# Side-chain edits to a nanobody against the ADP-ribose pyrophosphatase YjhB

A surface that mixes exposed strand backbone, hydrophobic side chains and charged helical residues poses an awkward chemical problem: a binder must cover the greasy parts without leaving the polar groups unpartnered. Here that surface belonged to YjhB, a NUDIX-family ADP-ribose pyrophosphatase from Kribbella, and the binder was a nanobody. All structures and effects on binding described below were computed, not measured.

Target sequence: MNPHEAPVHRAAVGVLITDFQGRILLVSNPYRDALIQVGGMVEPGETLAEAAERETLEEIGLRIRVGRLLAVHHRIGRRADTMLYVFDTDPIDSATPLVLQEDEISGAYWLEPEEAVAQHTEVGRPRLAGALRARESGATVYLDRDRVIGG

Starting nanobody: QVQLVESGGGLVQPGGSLRLSCAASGFTVNTYFMAWFRQAPGKEREGVSWLFPGSDGTTYVDSVKDRFTISRHNANNTVYLQMNMLKPEDTAIYYCAALDLKGAPVVGIPERYWGQGTQVTVSS

This is the structural model for those sequences.
Amino acid sequence: MNPHEAPVHRAAVGVLITDFQGRILLVSNPYRDALIQVGGMVEPGETLAEAAERETLEEIGLRIRVGRLLAVHHRIGRRADTMLYVFDTDPIDSATPLVLQEDEISGAYWLEPEEAVAQHTEVGRPRLAGALRARESGATVYLDRDRVIGG
Amino acid sequence: QVQLVESGGGLVQPGGSLRLSCAASGFTVNTYFMAWFRQAPGKEREGVSWLFPGSDGTTYVDSVKDRFTISRHNANNTVYLQMNMLKPEDTAIYYCAALDLKGAPVVGIPERYWGQGTQVTVSS
């Protein structure tokens, strides 16, 4: 294989943000059909942790320090696959003021875990459920599409 | 004032069907995240099915997938749960729930509302 023609995968990050009651923070975009975790694509010159911290500051105005990696999710794409990395964070008070990114984030909601998984986009539900399981077990989970492997 | 009233429960044999109704007042069912929960004797209340606001997007727990269908009828402001191929394990009190994401504060804990419940018993 010519190295300059080798396939590439996109990298993206998500952040599991919880409050002290175990609620999970999810955000909506202007389309409002489903919720997602705070996160986004990793940019050139960034580590995964730097991207997670940058996206959290940009999207909801919150300065965090990422914890351990909870989940890695391989999603098949039409042009390129995306590897999504979900990081833990320390719990915060759900009353903490947030500043939502205009035109990108239409709301931010603290949800019970079962409800958070249900309201997440369909493709991301196994990833969020896996991240919650990894937090409990202490072992990072790997998801091949929607199936947990070895985790 | 938000109110949810369930109906349509009853006694049914295994393999049978029931359709539950949740009549809503005080809001439009199309604007809330609507859901069905159930509570079997001696167990905690658990989610069963969810219906996204403004769309036909749905979610189901694995144990009812392909047997239950949640739907909404906007003209009568009612949400339904069609339950097919019922099993004894489906025996529970079924609750309609509503979560206001559109009318709630842009940041916060959304308000959740519950109905009184309707009993479903699956027994031979």

Numbering is sequential along each chain, not by an antibody scheme. Edited residues are always the binder's, and the partners they touch are the target's. Each trial was built on and compared with the incumbent, the best design up to that point.

## Trial 1

Thr59 to Ser changed a CDR2 residue that touched Ala118 and hydrogen-bonded to Arg125. In CDR3, Gly108 to Tyr altered a residue whose backbone paired with Ala108 and Trp110, and Ile109 to Met replaced a contact with Arg23 and Trp110.

The variant ranked far lower and could not be placed reliably on the target. A bulky ring may have obstructed the backbone pairing, although the edits were not separated.

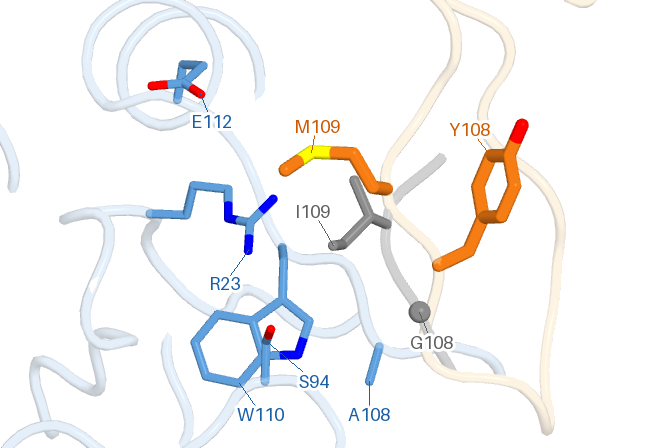
Ile109 to Met and Gly108 to Tyr near target Arg23, Ala108 and Trp110, with old side chains gray, new ones orange and target residues blue. Dashes in these pictures mark polar contacts in a single prediction; some don't hold up in repeat predictions, and the text doesn't count them.

## Trial 2

The edits were Phe33 to Tyr in CDR1, against Gln119; Ser55 to Ala in CDR2, grazing Asp33; Leu99 to Phe in CDR3, against Glu115; and Gly108 to Glu, at the backbone pairing.

Predicted affinity fell sharply, and no dependable binding mode emerged. Glutamate, like tyrosine, may demand room that glycine does not.

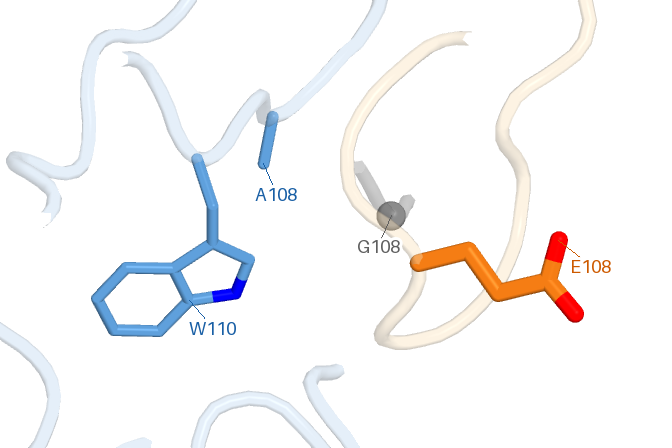
Gly108 to Glu near target Ala108 and Trp110, with the variant overlaid on the earlier pose.

## Trial 3

Phe33 to Leu removed the ring beside Gln119, Ser55 to Leu enlarged the residue near Asp33, and Lys102 to Arg changed a CDR3 residue with no persistent partner.

This set was predicted to diminish binding. The pose was uncertain, so contacts offered no explanation.

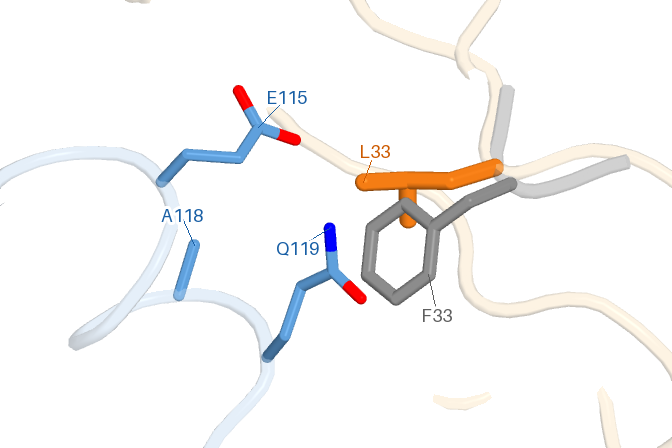
Phe33 to Leu near target Glu115, Ala118 and Gln119.

## Trial 4

Phe33 to Leu, beside Gln119, was combined with Leu101 to Asp and Pro105 to Ile in CDR3. The leucine had rested on target Tyr109 and bonded to it through its backbone, while the proline had only brushed it.

The modelled interaction became much weaker, with no settled pose. A carboxylate is plausibly a poor substitute for leucine against an aromatic ring.

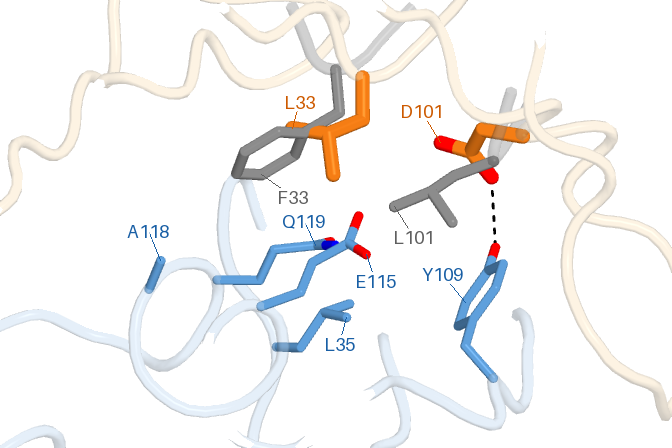
Leu101 to Asp and Phe33 to Leu near target Leu35, Tyr109 and Gln119.

## Trial 5

All the edits lay in CDR3: Leu101 to Phe, against Tyr109; Val107 to Thr, against Leu98 and Leu100; Ile109 to Ser, against Arg23 and Trp110; and Pro110 to Ala, against Tyr109 and Leu111.

The result was far inferior by the score, and its placement was unreliable. Smaller or more polar side chains probably covered these hydrophobic partners less well.

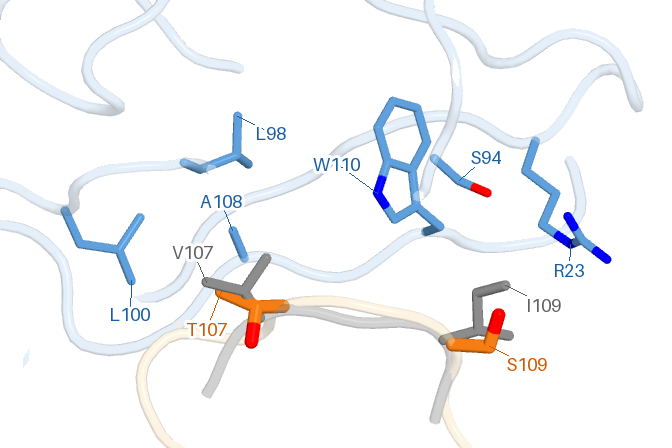
Val107 to Thr and Ile109 to Ser near target Leu98, Leu100 and Trp110, with the variant overlaid on the earlier pose.

## Trial 6

Pro105 to Arg changed a light contact with Tyr109, Val107 to Leu enlarged the residue against Leu98 and Leu100, and Gly108 to Ser added a small side chain at the backbone pairing.

Predicted affinity dropped steeply, and the complex was poorly defined. Even serine may be too much at binder position 108, though its companions could equally have been responsible.

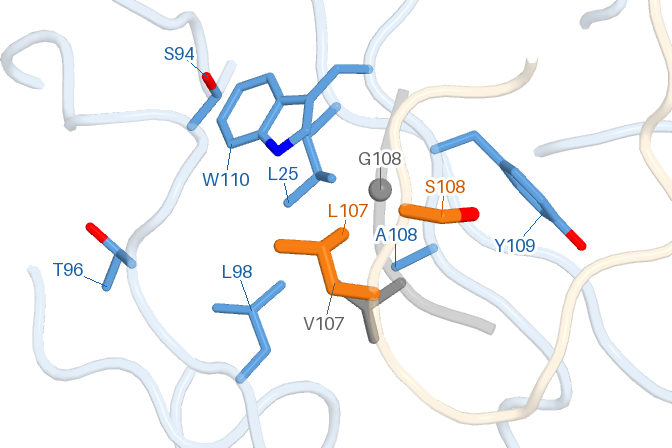
Val107 to Leu and Gly108 to Ser near target Leu98, Ala108 and Trp110.

## Trial 7

Thr59 to Val removed the hydroxyl from a residue that touched Ala118 and bonded to Arg125. Pro110 to Leu changed the contact with Tyr109 and Leu111, and Arg112 to His replaced the CDR3 residue salt-bridged to Glu115.

The variant ranked higher and became the incumbent, carrying all three edits forward. Val59 only grazed its partners, while His112 lay against Glu115 and hydrogen-bonded to it. Leu110 kept the proline's contacts and added a backbone hydrogen bond to target Trp110. Unlike proline, leucine has an amide hydrogen to donate, which may have helped. Elsewhere, binder Ile109 reached Ser94 and binder Val107 lost Leu98.

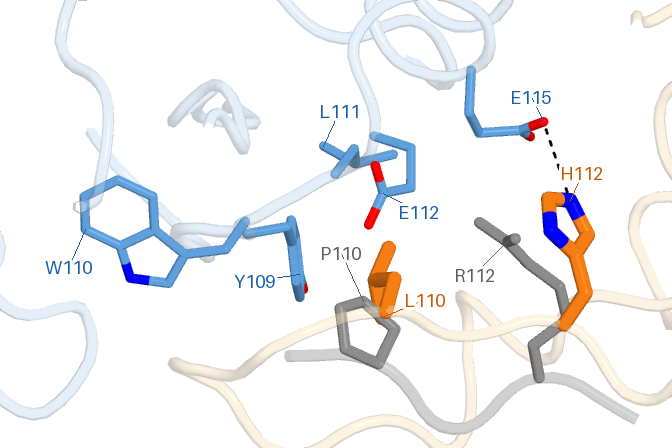
Pro110 to Leu and Arg112 to His near target Tyr109, Trp110, Leu111 and Glu115.

## Trial 8

Phe33 to Ile changed the contact with Gln119, and Phe52 to His replaced a CDR2 ring that by then only skimmed Ala118 and Arg125. Leu99 to Ile lay against Glu115, and Ile109 to Val against Arg23, Ser94 and Trp110.

Together the edits were predicted to boost binding, and all four passed into the new incumbent. His52 nestled against Ala34 and Gln119 and hydrogen-bonded to Arg125 and the Ala118 backbone, while the other new residues made only light contacts. Binder Pro53 gained Asp33 and binder Asp56 gained Ala34, although Leu110 lost its backbone bond. An imidazole can satisfy polar groups that a phenyl ring cannot, a plausible but unisolated source of the gain.

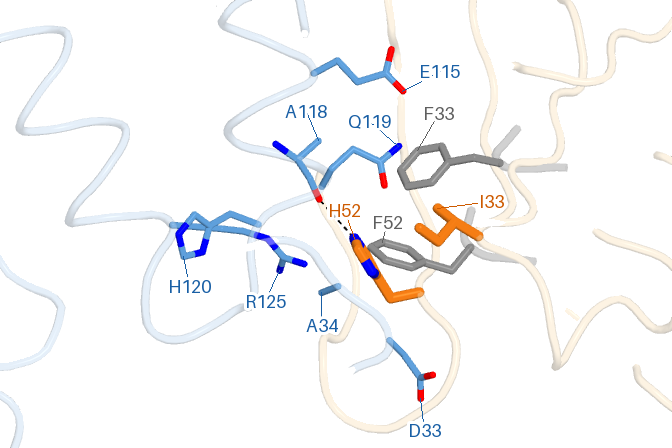
Phe52 to His and Phe33 to Ile near target Asp33, Ala34, Ala118, Gln119 and Arg125.

## Trial 9

Four starting residues were restored: Ile33 to Phe, lightly touching Asp33 and Gln119; Val59 to Thr, now resting on Ala118 and Arg125; Val109 to Ile, grazing Tyr109 and Trp110; and Leu110 to Pro, against Tyr109, Leu111 and Gln119.

The modelled interaction weakened greatly. Thr59 bonded to Arg125 and the Ala118 backbone, Phe33 lay against Gln119, and binder Leu101 returned to Tyr109. However, Pro110 did not reach Gln119, and binder Asp56 lost Ala34, Thr121 and its bond to the Glu122 backbone. The threonine's bonds apparently could not offset these losses.

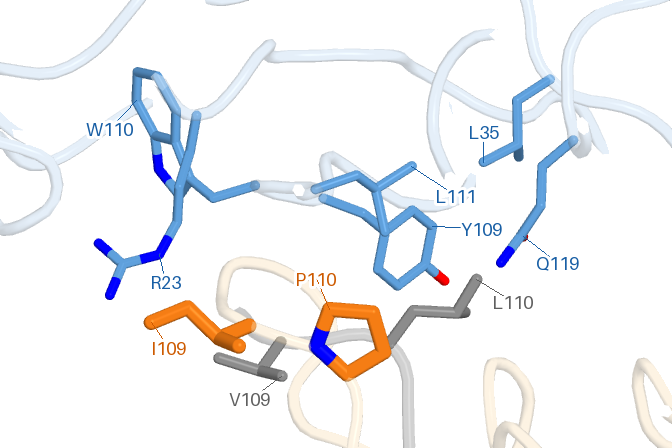
Leu110 to Pro and Val109 to Ile near target Tyr109, Trp110, Leu111 and Gln119.

## Trial 10

The edits were Ile33 to Phe, near Asp33 and Gln119; Lys102 to Arg, now salt-bridged to Asp33; Ala104 to Ile, in CDR3 against Tyr109; and His112 to Arg, hydrogen-bonded to Glu115.

This design ranked far below the incumbent and lacked a trustworthy pose. Every edit added bulk, so crowding was a possible cause.

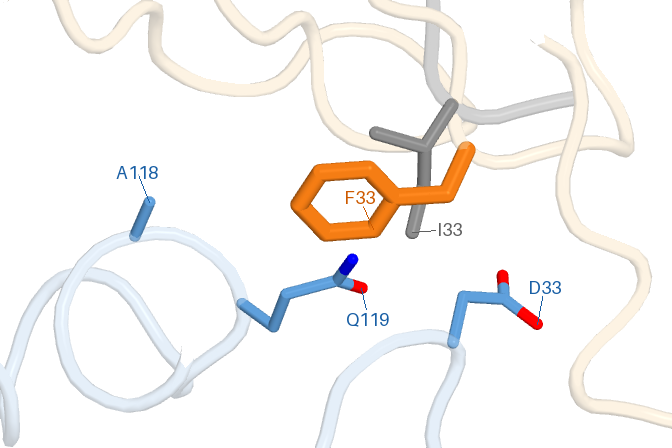
Ile33 to Phe near target Asp33, Ala118 and Gln119.

## Trial 11

His52 to Ser removed the ring bonded to Ala118 and Arg125. It came with Ile99 to Phe, grazing Glu115 and Gln119; Leu101 to Val, now against Asp33, Ala34 and Leu35; and Leu110 to Ile, against Tyr109, Leu111 and Gln119.

Predicted affinity fell heavily, and the binder's position was unresolved. Serine was probably too short to span the histidine's partners.

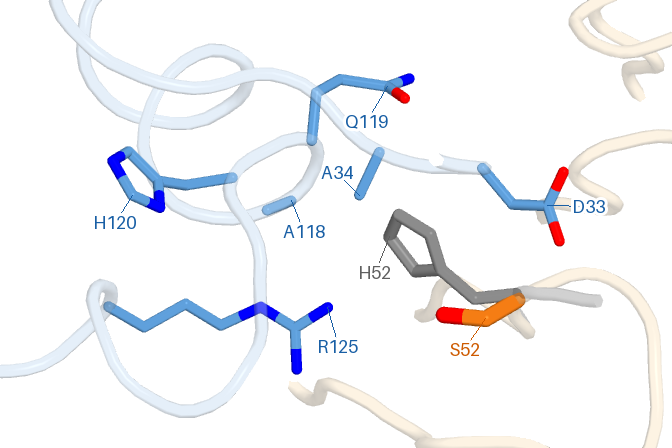
His52 to Ser near target Ala34, Ala118, Gln119 and Arg125, with the variant overlaid on the earlier pose.

## Trial 12

Ile99 to Leu, near Glu115 and Gln119, and Leu101 to Ile, against the Asp33–Leu35 loop, moved side-chain branch points. Leu110 to Asp introduced a charge beside Tyr109 and Leu111.

The set was predicted to diminish binding severely and gave no credible pose. Placing a carboxylate on that hydrophobic patch was the likeliest cost.

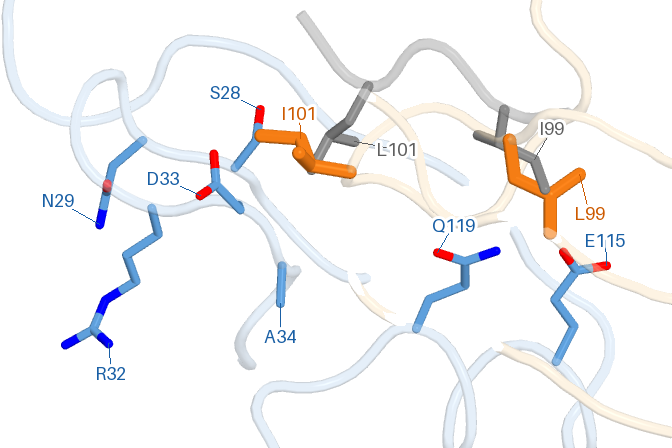
Leu101 to Ile and Ile99 to Leu near target Asp33, Ala34, Glu115 and Gln119, with the variant overlaid on the earlier pose.

## Trial 13

Asp56 to Glu lengthened a CDR2 residue that touched Ala34 and Thr121 and bonded to Glu122 and Arg125. Leu101 to Tyr lay against the Asp33–Leu35 loop, and Ala104 to Gly against Tyr109.

By the score, the variant was markedly inferior. Glu56 kept the aspartate's contacts and added Asp33. Tyr101 hydrogen-bonded to Asp33 but gave up Ala34 and Leu35, and Gly104 scarcely reached Tyr109. Lost hydrophobic contact may have outweighed the new bonds.

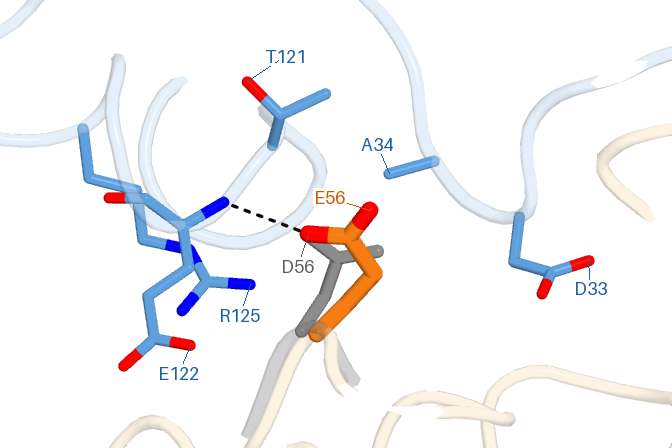
Asp56 to Glu near target Asp33, Ala34, Thr121, Glu122 and Arg125.

## Trial 14

Trp50 to Lys replaced a CDR2 ring covering Glu114, Glu115 and Ala118. Val59 to Tyr lay against Ala118 and Arg125, and Val107 to Lys against Leu100.

The design ranked much lower, with no well-defined pose. Although lysine might pair with the glutamates, it presumably could not replace the indole's broad face, and it would suit Leu100 poorly.

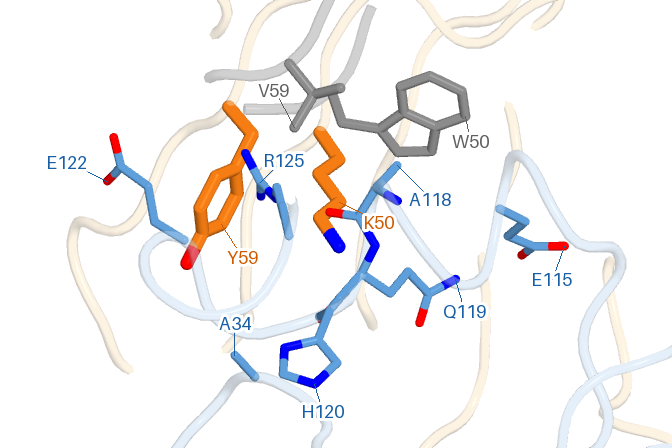
Trp50 to Lys and Val59 to Tyr near target Glu115, Ala118 and Arg125.

## Trial 15

Val59 to Glu and Val107 to Glu put acids beside Ala118 and Arg125, and beside Leu100, respectively. Pro105 to Trp changed a residue whose backbone now bonded to Tyr109.

The modelled interaction became far weaker and its geometry uncertain. Charge against leucine, or loss of proline's rigidity, may have contributed.

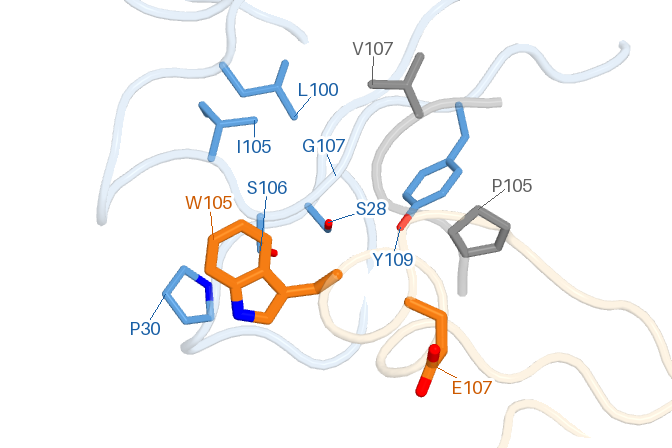
Pro105 to Trp and Val107 to Glu near target Leu100, Ser106 and Tyr109, with the variant overlaid on the earlier pose.

## Trial 16

Ala104 to Met, against Tyr109, accompanied three reversions: Ile33 to Phe, near Asp33 and Gln119; Val59 to Thr, against Ala118 and Arg125; and Leu110 to Pro, against Tyr109, Leu111 and Gln119.

Predicted affinity declined sharply. Met104 found no lasting partner, and the restored residues made the same contacts as in trial 9. Binder Leu101 again moved to Tyr109, while binder Pro53 and Asp56 lost contact with the Asp33–Ala34 loop. The recurrence suggested that the shared reversions drew CDR2 away from that loop.

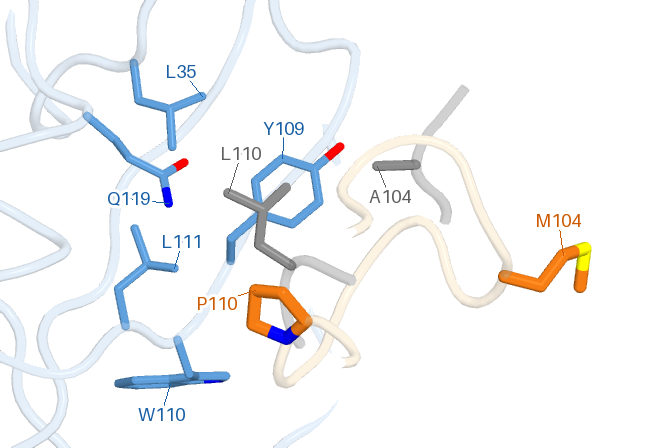
Leu110 to Pro and Ala104 to Met near target Leu35, Tyr109, Leu111 and Gln119.

## Trial 17

The edits ran along CDR3: Pro105 to Tyr, backbone-bonded to Tyr109; Val107 to Leu, against Leu100; Gly108 to Glu, paired with Ala108 and Trp110; and Leu110 to Tyr, against Tyr109, Leu111 and Gln119.

This combination was predicted to diminish binding greatly, and it could not be positioned with confidence. Larger side chains may have held the loop off the target strand.

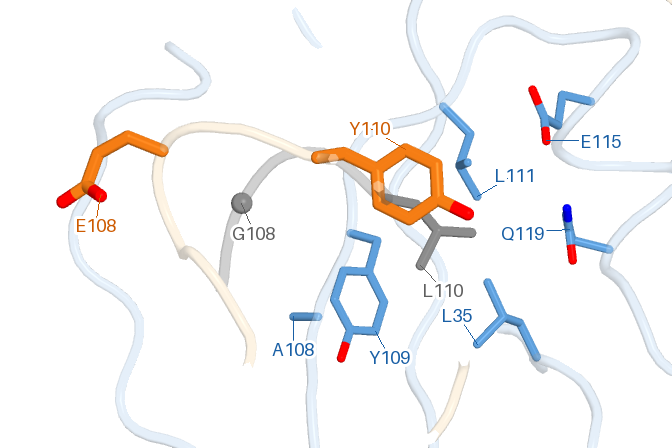
Leu110 to Tyr and Gly108 to Glu near target Ala108, Tyr109 and Leu111, with the variant overlaid on the earlier pose.

## Trial 18

Ile33 to Ala trimmed a light contact with Asp33 and Gln119, Trp50 to Tyr shrank the ring over Glu114, Glu115 and Ala118, and Leu110 to Asp put a charge beside Tyr109 and Leu111.

The variant ranked far lower, and the binder adopted a different pose. Ala33 grazed Tyr31, Tyr50 lay against Pro30 and Tyr31, and Asp110 bonded to Tyr31 and formed a salt bridge with Arg32. The original site probably no longer suited these side chains.

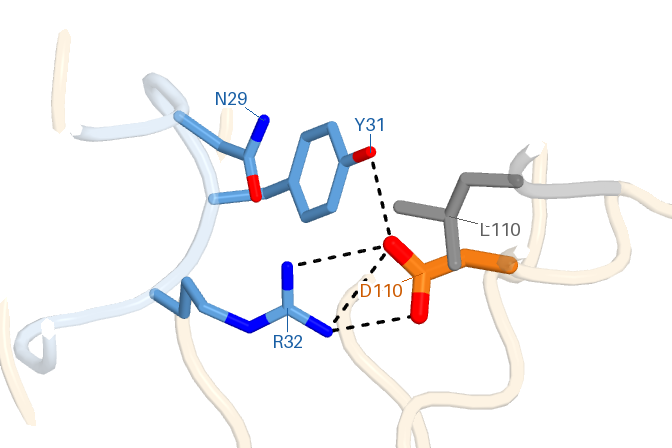
Leu110 to Asp near target Asn29, Tyr31 and Arg32, with the old binder overlaid on the new pose.

## The best design

The design from trial 8 was best overall and ranked far above the start, with a moderately confident predicted interface. It carried Phe33 to Ile, Phe52 to His, Thr59 to Val, Leu99 to Ile, Ile109 to Val, Pro110 to Leu and Arg112 to His.

Final nanobody: QVQLVESGGGLVQPGGSLRLSCAASGFTVNTYIMAWFRQAPGKEREGVSWLHPGSDGTVYVDSVKDRFTISRHNANNTVYLQMNMLKPEDTAIYYCAAIDLKGAPVVGVLEHYWGQGTQVTVSS

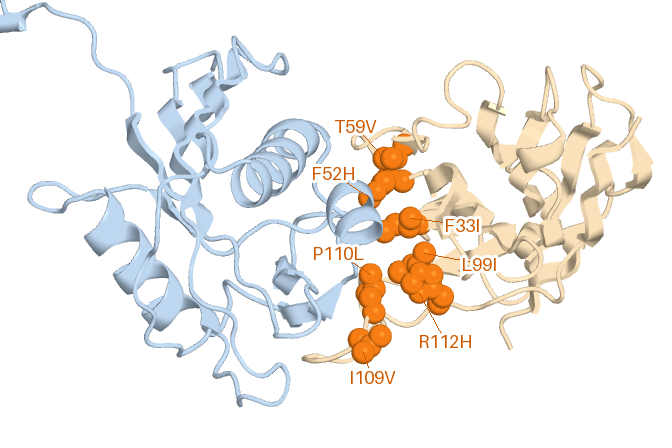
The final complex, with the target pale blue, the binder pale orange and side chains that differ from the start as orange spheres.

## What this target wants from a binder

Because edits always came in groups, these preferences are inferences. Along the target strand, the predictions favored backbone pairing of binder Val106 and Gly108 with target Ala108 and Trp110. Nonpolar side chains flanked it: binder Val107 on Leu100, Ala104 on Tyr109, and Leu110 on Tyr109 and Leu111.

On the target's helical face, they favored a broad ring at binder position 50, a hydrogen-bonding ring at 52, valine at 59 and histidine at 112, facing Glu115. Binder Asp56 bonded to Glu122 and Arg125, while binder Leu101 and Lys102 gave the target's Asp33–Leu35 loop a hydrophobic partner and a counter-charge.

The predictions disfavored variants with any tested side chain at binder position 108, charges at 107 or 110, or extra bulk at 104 or 105. Additional hydrogen bonds did not rescue variants that gave up contact with the target's Asp33–Leu35 loop.